# Mutating a minibinder against a bacterial RNA methyltransferase protein

Here is our target, an RNA 2′-O ribose methyltransferase substrate binding domain-containing protein from Bacillota: MKSINYPEKTINKLESSIISSRNNEKLKYLRKLRTKSFRDSENLFYTEGTKLFSEALQSNLVFRQIFLTNEWYASQNDDTKDSIAFLTTIGVSVFMVDTEIFNSISTLHQSEGIICIIRKIEFKQTDYTSYIFLDDVQDPYNVGTIIRTADAAGIDCVITSMKTADIYNEKVLRGSMGSVFHIPVHQVASLPEYALTLKKSNVKIIGTSLNGESLWQRQPINKPFGIVMGNESQGMTLEMAELCDILLKIPILGSAESLNVSTAAGIIMYDILRDNYLTE

And here is the 92-residue minibinder we start from: MEKAKAYPAEISYKGLKIDIKEVKFIKDGKIYISDVIVEYKGKKYKGNASISQDLDGEIAYVLELEEPDGEIVKIPLSWEVVLKFASNLEIE

Structure prediction before any mutation:
């Protein structure tokens, strides 16, 4: 029994006050959210694109503002239009933006016509049995890919050091394809202190080293465990390396000098998790 | 303040049931519903309710119900429930 006029009434209001200047205060505010410090002070982040909008809705995230183009809205199905109308009704500020202006503020190579400002996610700590530690992983693409892979593999959580790229960086969000909304990610002040606490609770800490045991000739590794992924250039910090119970290497049989850290993370995650899956 | 109408409906989703006869009005980003019956986690609640986004809490969408004795019950809503409600709402 959907109201015939409900989405139409919403869109008519939006069309009556289109944002048409890059200097509009709402767009200035949005651009400030590109920095970590402003995101932290406001407890907000933003997403761009239809995929992340849908993932955020389905994850029950708290929307604060939405910026959209008429072209994007017109291309959406009825469920999406109802979603926009409902969000407007419960007090989310929705703004229609001129397409040329929207494209000028988009960080995407090809703009999709939607940007959302969303409250940061608070994940409650629970009993975890599998961890990925990101030890100063600084390339946002690598962080996003590792988070996506951890989510797909069924890793319980991701723990990040202070120098690891911020998970609310737009490149991390995009690279994760919505996984940052599903899998718990906790940033900690000291990754070594966090890992040491877990080690005292019998969590095996696993790292990589050129002098490590071959991934294919190792002993089985049972939960609970934590896998450390280090900086792209420098590897693990010395403190984290000293905490590892097990050091592994991925055999490189060709001429490559090394693997991308996100690729290495995926290989190690699935190889170790296979131990736990195949035993029963 | 906007006036709105919801057609009589029973919304069911994963153990949550909400019986709605009419929406009174919309004010300050809240949708006010009178005489609501909600079944949630095996309990029934009756009273006047509002649906809103919980901007300061951990729960994105919440139904707040005031029972006749003045007790406030907060019931989290998934987006699926919210969408079913939205499709039954008419803004005047």
């Amino acid at each position: 029994m959907k109201s015939i006029n409900y989405p139409e009434k919403t869109i008519n209001k939006l069309e009556s006050s289109i944002i048409s200047s890059r200097n509009n205060e709402k767009l200035k505010y949005l651009r400030k959210l590109r920095t970590k410090s402003f995101r932290d002070s406001e407890n907000l982040f933003y997403t761009e694109g239809t995929k992340l909008f849908s993932e955020a809705l389905q994850s029950n995230l708290v929307f604060r503002q939405i910026f959209l183009t008429n072209e994007w809205y017109a291309s959406q199905n009825d469920d999406t239009k109802d979603s926009i109308a409902f969000l407007t009704t419960i007090g989310v500020s929705v703004f229609m933006v001129d397409t040329e202006i929207f494209n000028s503020i988009s960080t995407l190579h090809q703009s999709e016509g939607i940007i959302c400002i969303i409250r940061k996610i608070e994940f409650k700590q629970t009993d975890y049995t599998s961890y990925i530690f990101l030890d100063d992983v600084q390339d946002p693409y690598n962080v996003g890919t590792i988070i996506r892979t951890a989510d797909a593999a069924g890793i319980d959580c991701v723990i990040t050091s202070m120098k690891t790229a911020d998970i609310y960086n737009e490149k991390v969000l995009r690279g994760s394809m919505g996984s940052v909304f599903h899998i718990p990610v906790h940033q900690v002040a000291s990754l070594p202190e966090y890992a040491l606490t877990l080690k005292k609770s019998n969590v095996k800490i696993i790292g990589t080293s050129l002098n490590g045991e071959s991934l294919w000739q190792r002993q089985p590794i049972n939960k609970p465990f934590g896998i450390v992924m280090g900086n792209e250039s420098q590897g693990m910090t010395l403190e984290m390396a000293e905490l590892c119970d097990i050091l592994l290497k991925i055999p490189i049989l060709g001429s490559a000098e090394s693997l991308n850290v996100s690729t290495a993370a995926g290989i190690i995650m699935y190889d170790i998790l296979r131990d736990n899956y195949l035993t029963e | 303040m906007e006036k709105a109408k919801a057609y009589p409906a029973e919304i069911s989703y994963k153990g949550l049931k909400i019986d709605i006869k009419e929406v009174k009005f919309i004010k300050d980003g809240k949708i006010y519903i009178s005489d609501v019956i909600v079944e949630y986690k095996g309990k029934k609640y009756k009273g006047n309710a509002s649906i809103s986004q919980d901007l300061d809490g951990e729960i994105a969408y919440v139904l707040e119900l005031e029972e006749p004795d003045g007790e406030i019950v907060k019931i989290p809503l998934s987006w699926e429930v919210v969408l079913k409600f939205a499709s039954n709402l008419e803004i005047e």

Let's look at the site. A target helix presents Phe86, Leu87, Thr89 and Ile90, with Asp79 and Asp82 nearby. Beside it lie the loop from Asn60 to Phe63, a strand carrying Arg119, and the target's N-terminal segment.

The structures and the changes in binding we discuss all come from computation, with nothing measured at the bench. At each step, a script mutates the best design so far, which we call the parent.

## Step 1: Glu2 to Gln

Changing Glu2 to Gln is predicted to leave binding about the same. In the parent, this loop glutamate forms a salt bridge with target Lys13. Neutral glutamine finds no steady partner, and binder Glu90 and Ile91 lose their packing against target Ser3 and Lys9, respectively. These contacts appear to count for little. We keep the parent.

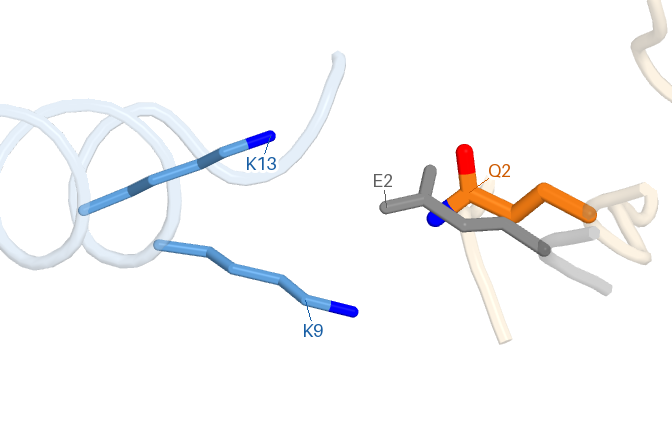
Glu2 to Gln near target Lys9 and Lys13, with the old side chain in gray, the new one in orange and target residues in blue. Throughout, dashed lines are the polar contacts of just the one model drawn; the discussion ignores those that don't recur across predictions.

## Step 2: Asp54 to Arg and Tyr61 to Arg

Together, Asp54 to Arg and Tyr61 to Arg are predicted to weaken binding sharply. Both sit in binder loops: the backbone of Asp54 hydrogen-bonds to target Arg119, while Tyr61 rests on target Leu87 and Ile90. The variant cannot be placed reliably. Positive charge could be unwelcome near an arginine or on a hydrophobic patch, but we cannot separate these effects. The parent stays.

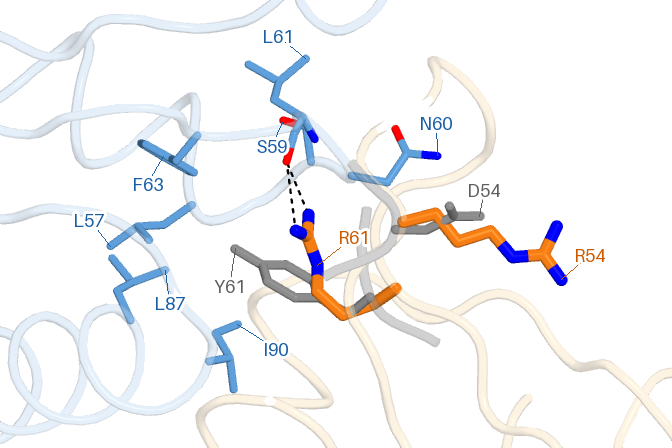
Tyr61 to Arg and Asp54 to Arg, with target residues including Asn60, Phe63, Leu87 and Ile90.

## Step 3: Glu2 to Leu

With Glu2 changed to Leu, binding is predicted to weaken. Leucine cannot form the salt bridge to target Lys13, and the pose becomes uncertain. But remember that glutamine gives up that bridge at no apparent cost. The likelier problem is a hydrophobic side chain where a polar one suits, and we drop the mutation.

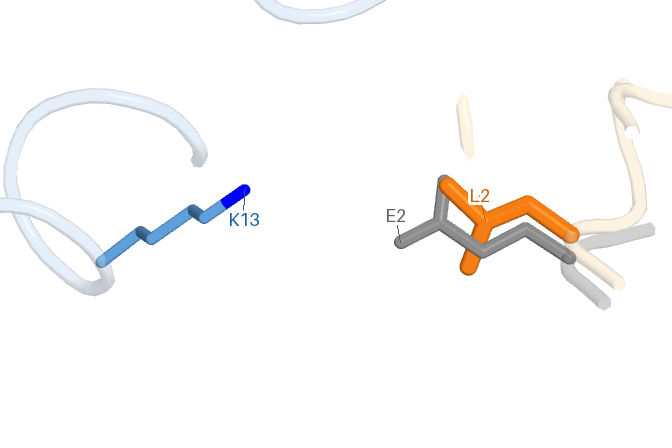
Glu2 to Leu beside target Lys13.

## Step 4: Ser87 to Lys

Ser87 to Lys is predicted to strengthen binding. This serine, on the binder's helix, lies against target Lys2. Lysine instead forms salt bridges with target Asp79 and Asp82, while binder Glu90 comes away from target Ser3. A long, positive side chain seems well matched to that acidic patch. This becomes the parent.

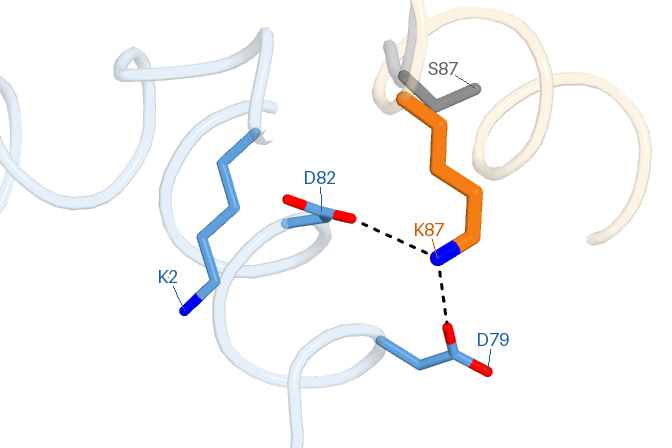
Ser87 to Lys, with target Lys2, Asp79 and Asp82.

## Step 5: Gly29 to Ser and Glu58 to Asn

Binding is predicted to strengthen when Gly29 goes to Ser and Glu58 to Asn. Both are loop positions. The glycine only grazes target Thr89, Ile90 and Gly91, whereas serine packs against Ile90. Glu58 has mixed company, pairing with target Lys124 but sitting near the like charge of Glu122. Asparagine trades both for packing and a hydrogen bond with target Arg119.

Elsewhere, binder Trp79 settles against target Ser83. The binder also loses Glu2's salt bridge, Ile31's contact with target Ile90, and Gln53's hydrogen bond to the backbone of target Phe63. Better packing or relief of repulsion could explain the net gain, and we carry both mutations forward.

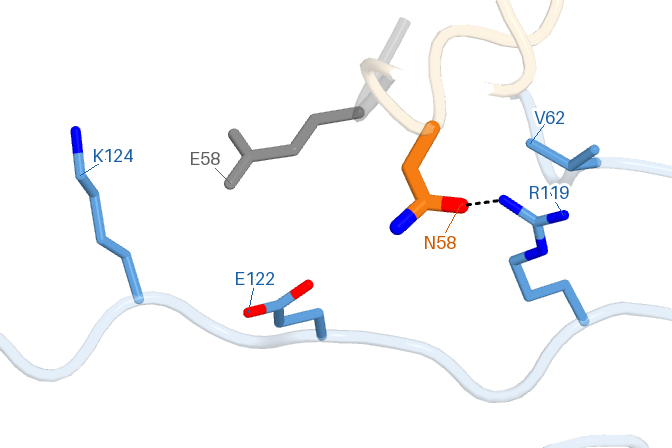
Glu58 to Asn, with target Val62, Arg119, Glu122 and Lys124.

## Step 6: Tyr7 to Phe and Leu55 to Gln

Pairing Tyr7 to Phe with Leu55 to Gln is predicted to weaken binding greatly. In the parent's loops, Tyr7 leans on target Met1, and the backbone of Leu55 hydrogen-bonds to target Arg119. No dependable pose emerges for the variant. Phenylalanine keeps the ring and glutamine keeps the backbone groups, so the old contacts offer no clear explanation. We take neither mutation.

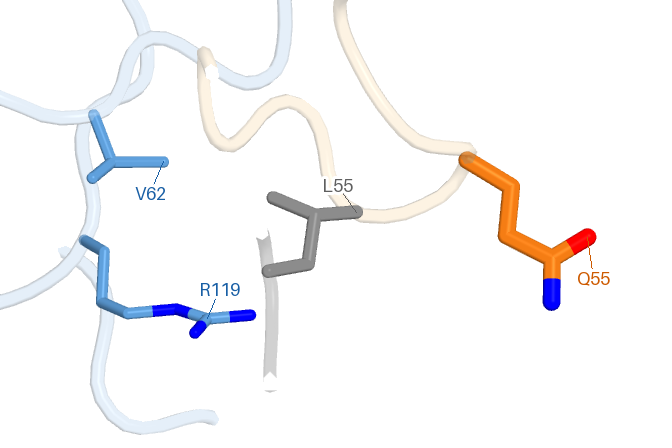
Leu55 to Gln, overlaid on the parent's pose, with target Val62 and Arg119.

## Step 7: Tyr7 to Pro and Tyr61 to Ile

Tyr7 to Pro with Tyr61 to Ile is predicted to leave binding much weaker. Tyr7 contacts target Met1, and Tyr61 now spreads across target Asn60, Phe86, Leu87 and Ile90. Without these rings, the binder's placement is unresolved. Isoleucine may cover too little surface, or proline may distort its loop. The parent stands.

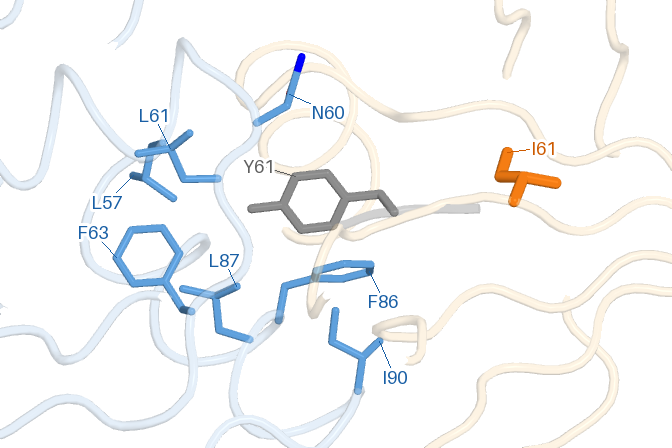
Tyr61 to Ile, overlaid on the parent's pose, with target residues including Asn60, Phe86, Leu87 and Ile90.

## Step 8: Ile91 to Phe

On its own, Ile91 to Phe is predicted to weaken binding severely. This strand residue makes only glancing contact with target Tyr6, Lys9 and Thr89. You might imagine a ring filling the gap, yet the variant has no convincing pose. Perhaps the ring is too bulky, or the strand prefers a beta-branched residue. Isoleucine stays.

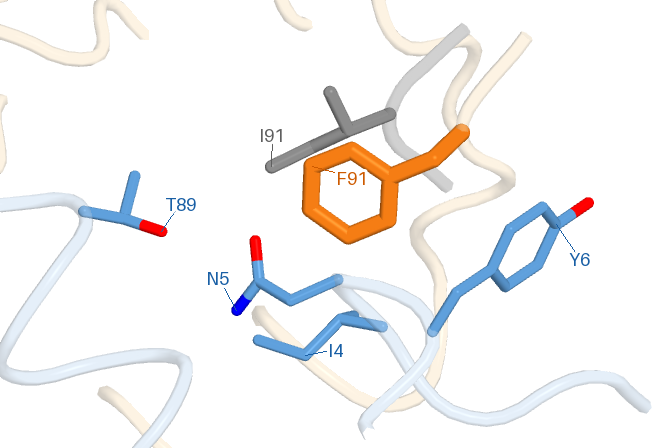
Ile91 to Phe, overlaid on the parent's pose, with target Ile4, Asn5, Tyr6 and Thr89.

## Step 9: Leu55 to Gln and Leu77 to Asn

Changing Leu55 to Gln and Leu77 to Asn is predicted to weaken binding substantially. Leu55 offers its backbone to target Arg119, while Leu77, also in a loop, just brushes target Asn60. With both made polar, we cannot trust the pose. The leucines may support the binder's loops. Gln55 now appears in two poor variants, which makes it a suspect, though never in isolation. We keep the parent.

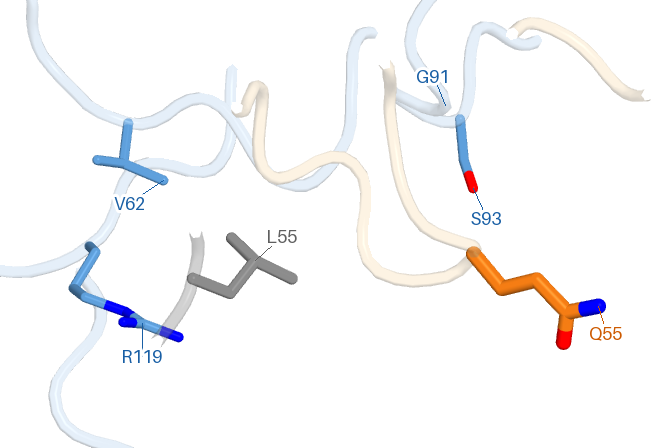
Leu55 to Gln, overlaid on the parent's pose, with target Val62, Gly91, Ser93 and Arg119.

## Step 10: Ser29 to Val

Ser29 to Val is predicted to weaken binding by a wide margin. Serine packs against target Ile90, but with valine the binder has no well-defined position. Since glycine and serine are both accommodated, this loop may need a small, unbranched residue. We retain serine.

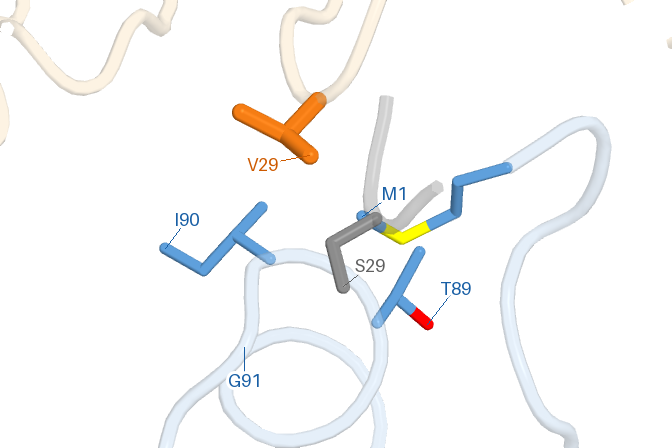
Ser29 to Val, with target Met1, Thr89, Ile90 and Gly91.

## Step 11: Ala60 to Leu

When Ala60 becomes Leu, binding is predicted to weaken dramatically. The binder's loop alanine nestles against target Asn60 and Val62, and the leucine variant yields no credible arrangement. A plausible reading is that there is room for a methyl group and little more. Alanine stays.

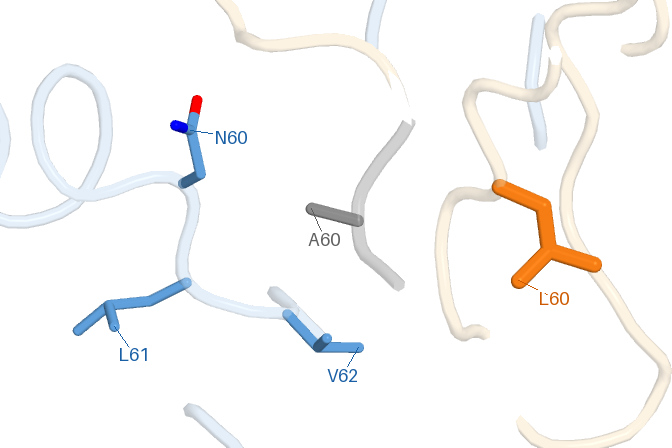
Ala60 to Leu, overlaid on the parent's pose, with target Asn60, Leu61 and Val62.

## Step 12: Ile31 to Arg and Gln53 to Met

Ile31 to Arg plus Gln53 to Met is predicted to weaken binding steeply. From its strand, Ile31 packs against target Phe86 and Thr89. Gln53, in a loop, only skims target Val62, Phe63, Ile90 and Val92. The variant's docking is uncertain. Arginine may put charge against a nonpolar surface, and methionine gives up an amide able to hydrogen-bond, so either could be responsible. The parent is unchanged.

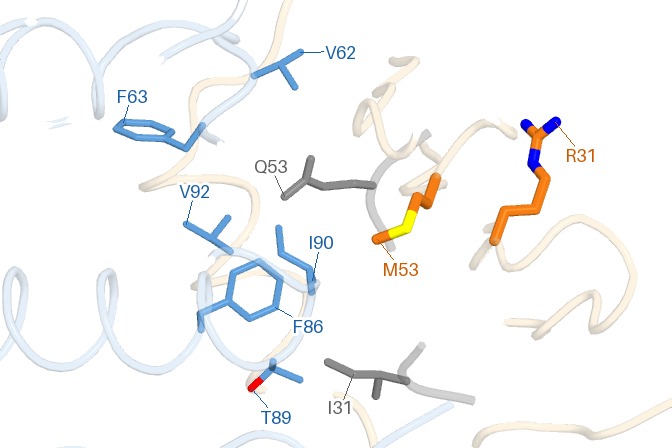
Gln53 to Met and Ile31 to Arg, with target residues including Phe63, Phe86, Thr89 and Ile90.

## Step 13: Ser34 to Lys

Replacing Ser34 with Lys is predicted to strengthen binding. Neither side chain makes steady contact with the target from this loop, but binder Gln53 recovers its hydrogen bond to the backbone of target Phe63. The effect may be indirect, and the contacts don't tell us how it arises. We adopt this as the parent.

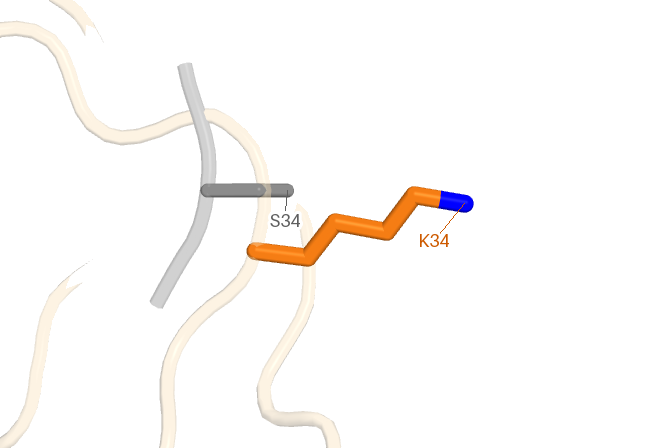
Ser34 to Lys, with no target residue close enough to be drawn.

## Step 14: Phe25 to Gly and Ile31 to Val

Combining Phe25 to Gly with Ile31 to Val is predicted to strengthen binding. Both lie on binder strands, and position 25 has no lasting target contact before or after. Valine keeps Ile31's contact with target Phe86 but lets go of Thr89. Meanwhile, binder Leu89 gains packing against Phe86, and binder Lys87 renews its salt bridge to target Asp82. Smaller side chains may let the binder settle differently, though we cannot credit either alone. We keep both.

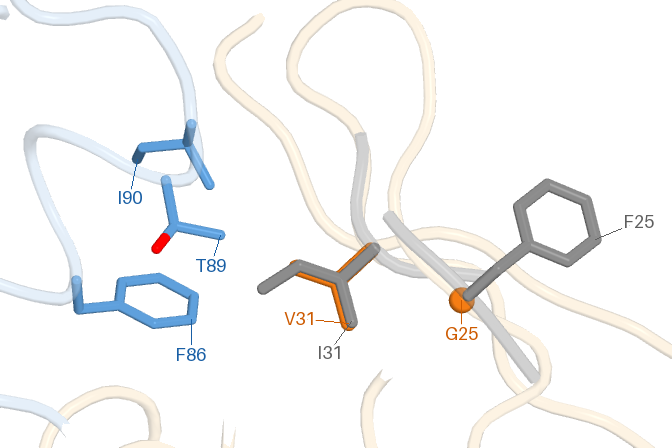
Ile31 to Val and Phe25 to Gly, with target Phe86, Thr89 and Ile90.

## What this target wants from a binder

Our best design overall carries Gly25, Ser29, Val31, Lys34, Asn58 and Lys87. Its modelled interface is confident, and it is predicted to bind far more strongly than the starting design.

Here is its sequence: MEKAKAYPAEISYKGLKIDIKEVKGIKDSKVYIKDVIVEYKGKKYKGNASISQDLDGNIAYVLELEEPDGEIVKIPLSWEVVLKFAKNLEIE

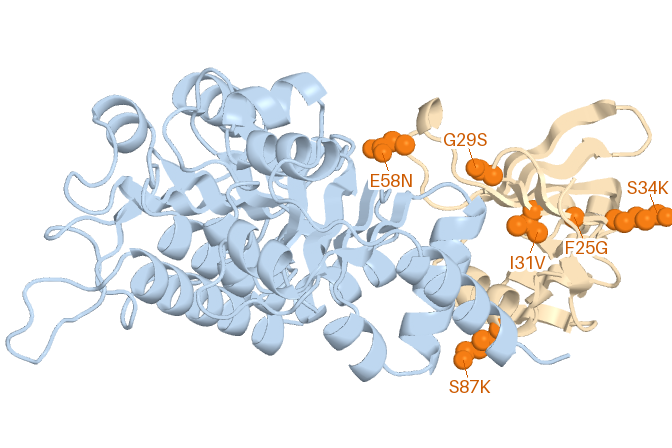
The whole final complex, with the target in pale blue, the binder in pale orange and side chains that differ from the start as orange spheres.

So what do the predictions favor? At the center, they favor hydrophobic cover for target Phe86, supplied by binder Val31, Ile51, Val82, Phe85, Ala86 and Leu89. Aromatic side chains flank it, with binder Tyr61 on target Leu87 and Ile90, and binder Trp79 on target Leu57 and Ser83.

Around that center, they favor a positive side chain at binder position 87, facing target Asp79 and Asp82. The best design also has neutral amides at positions 53 and 58, which hydrogen-bond to the backbones of target Phe63 and Lys120, respectively, while the backbone of binder Leu55 engages target Arg119.

They favor small residues at binder positions 29 and 60, and disfavor phenylalanine at 91 and leucine at 2. More tentatively, since the evidence comes from paired mutations, they argue against replacing binder Tyr7, Leu55 or Tyr61, and against putting arginine on the target's hydrophobic patch.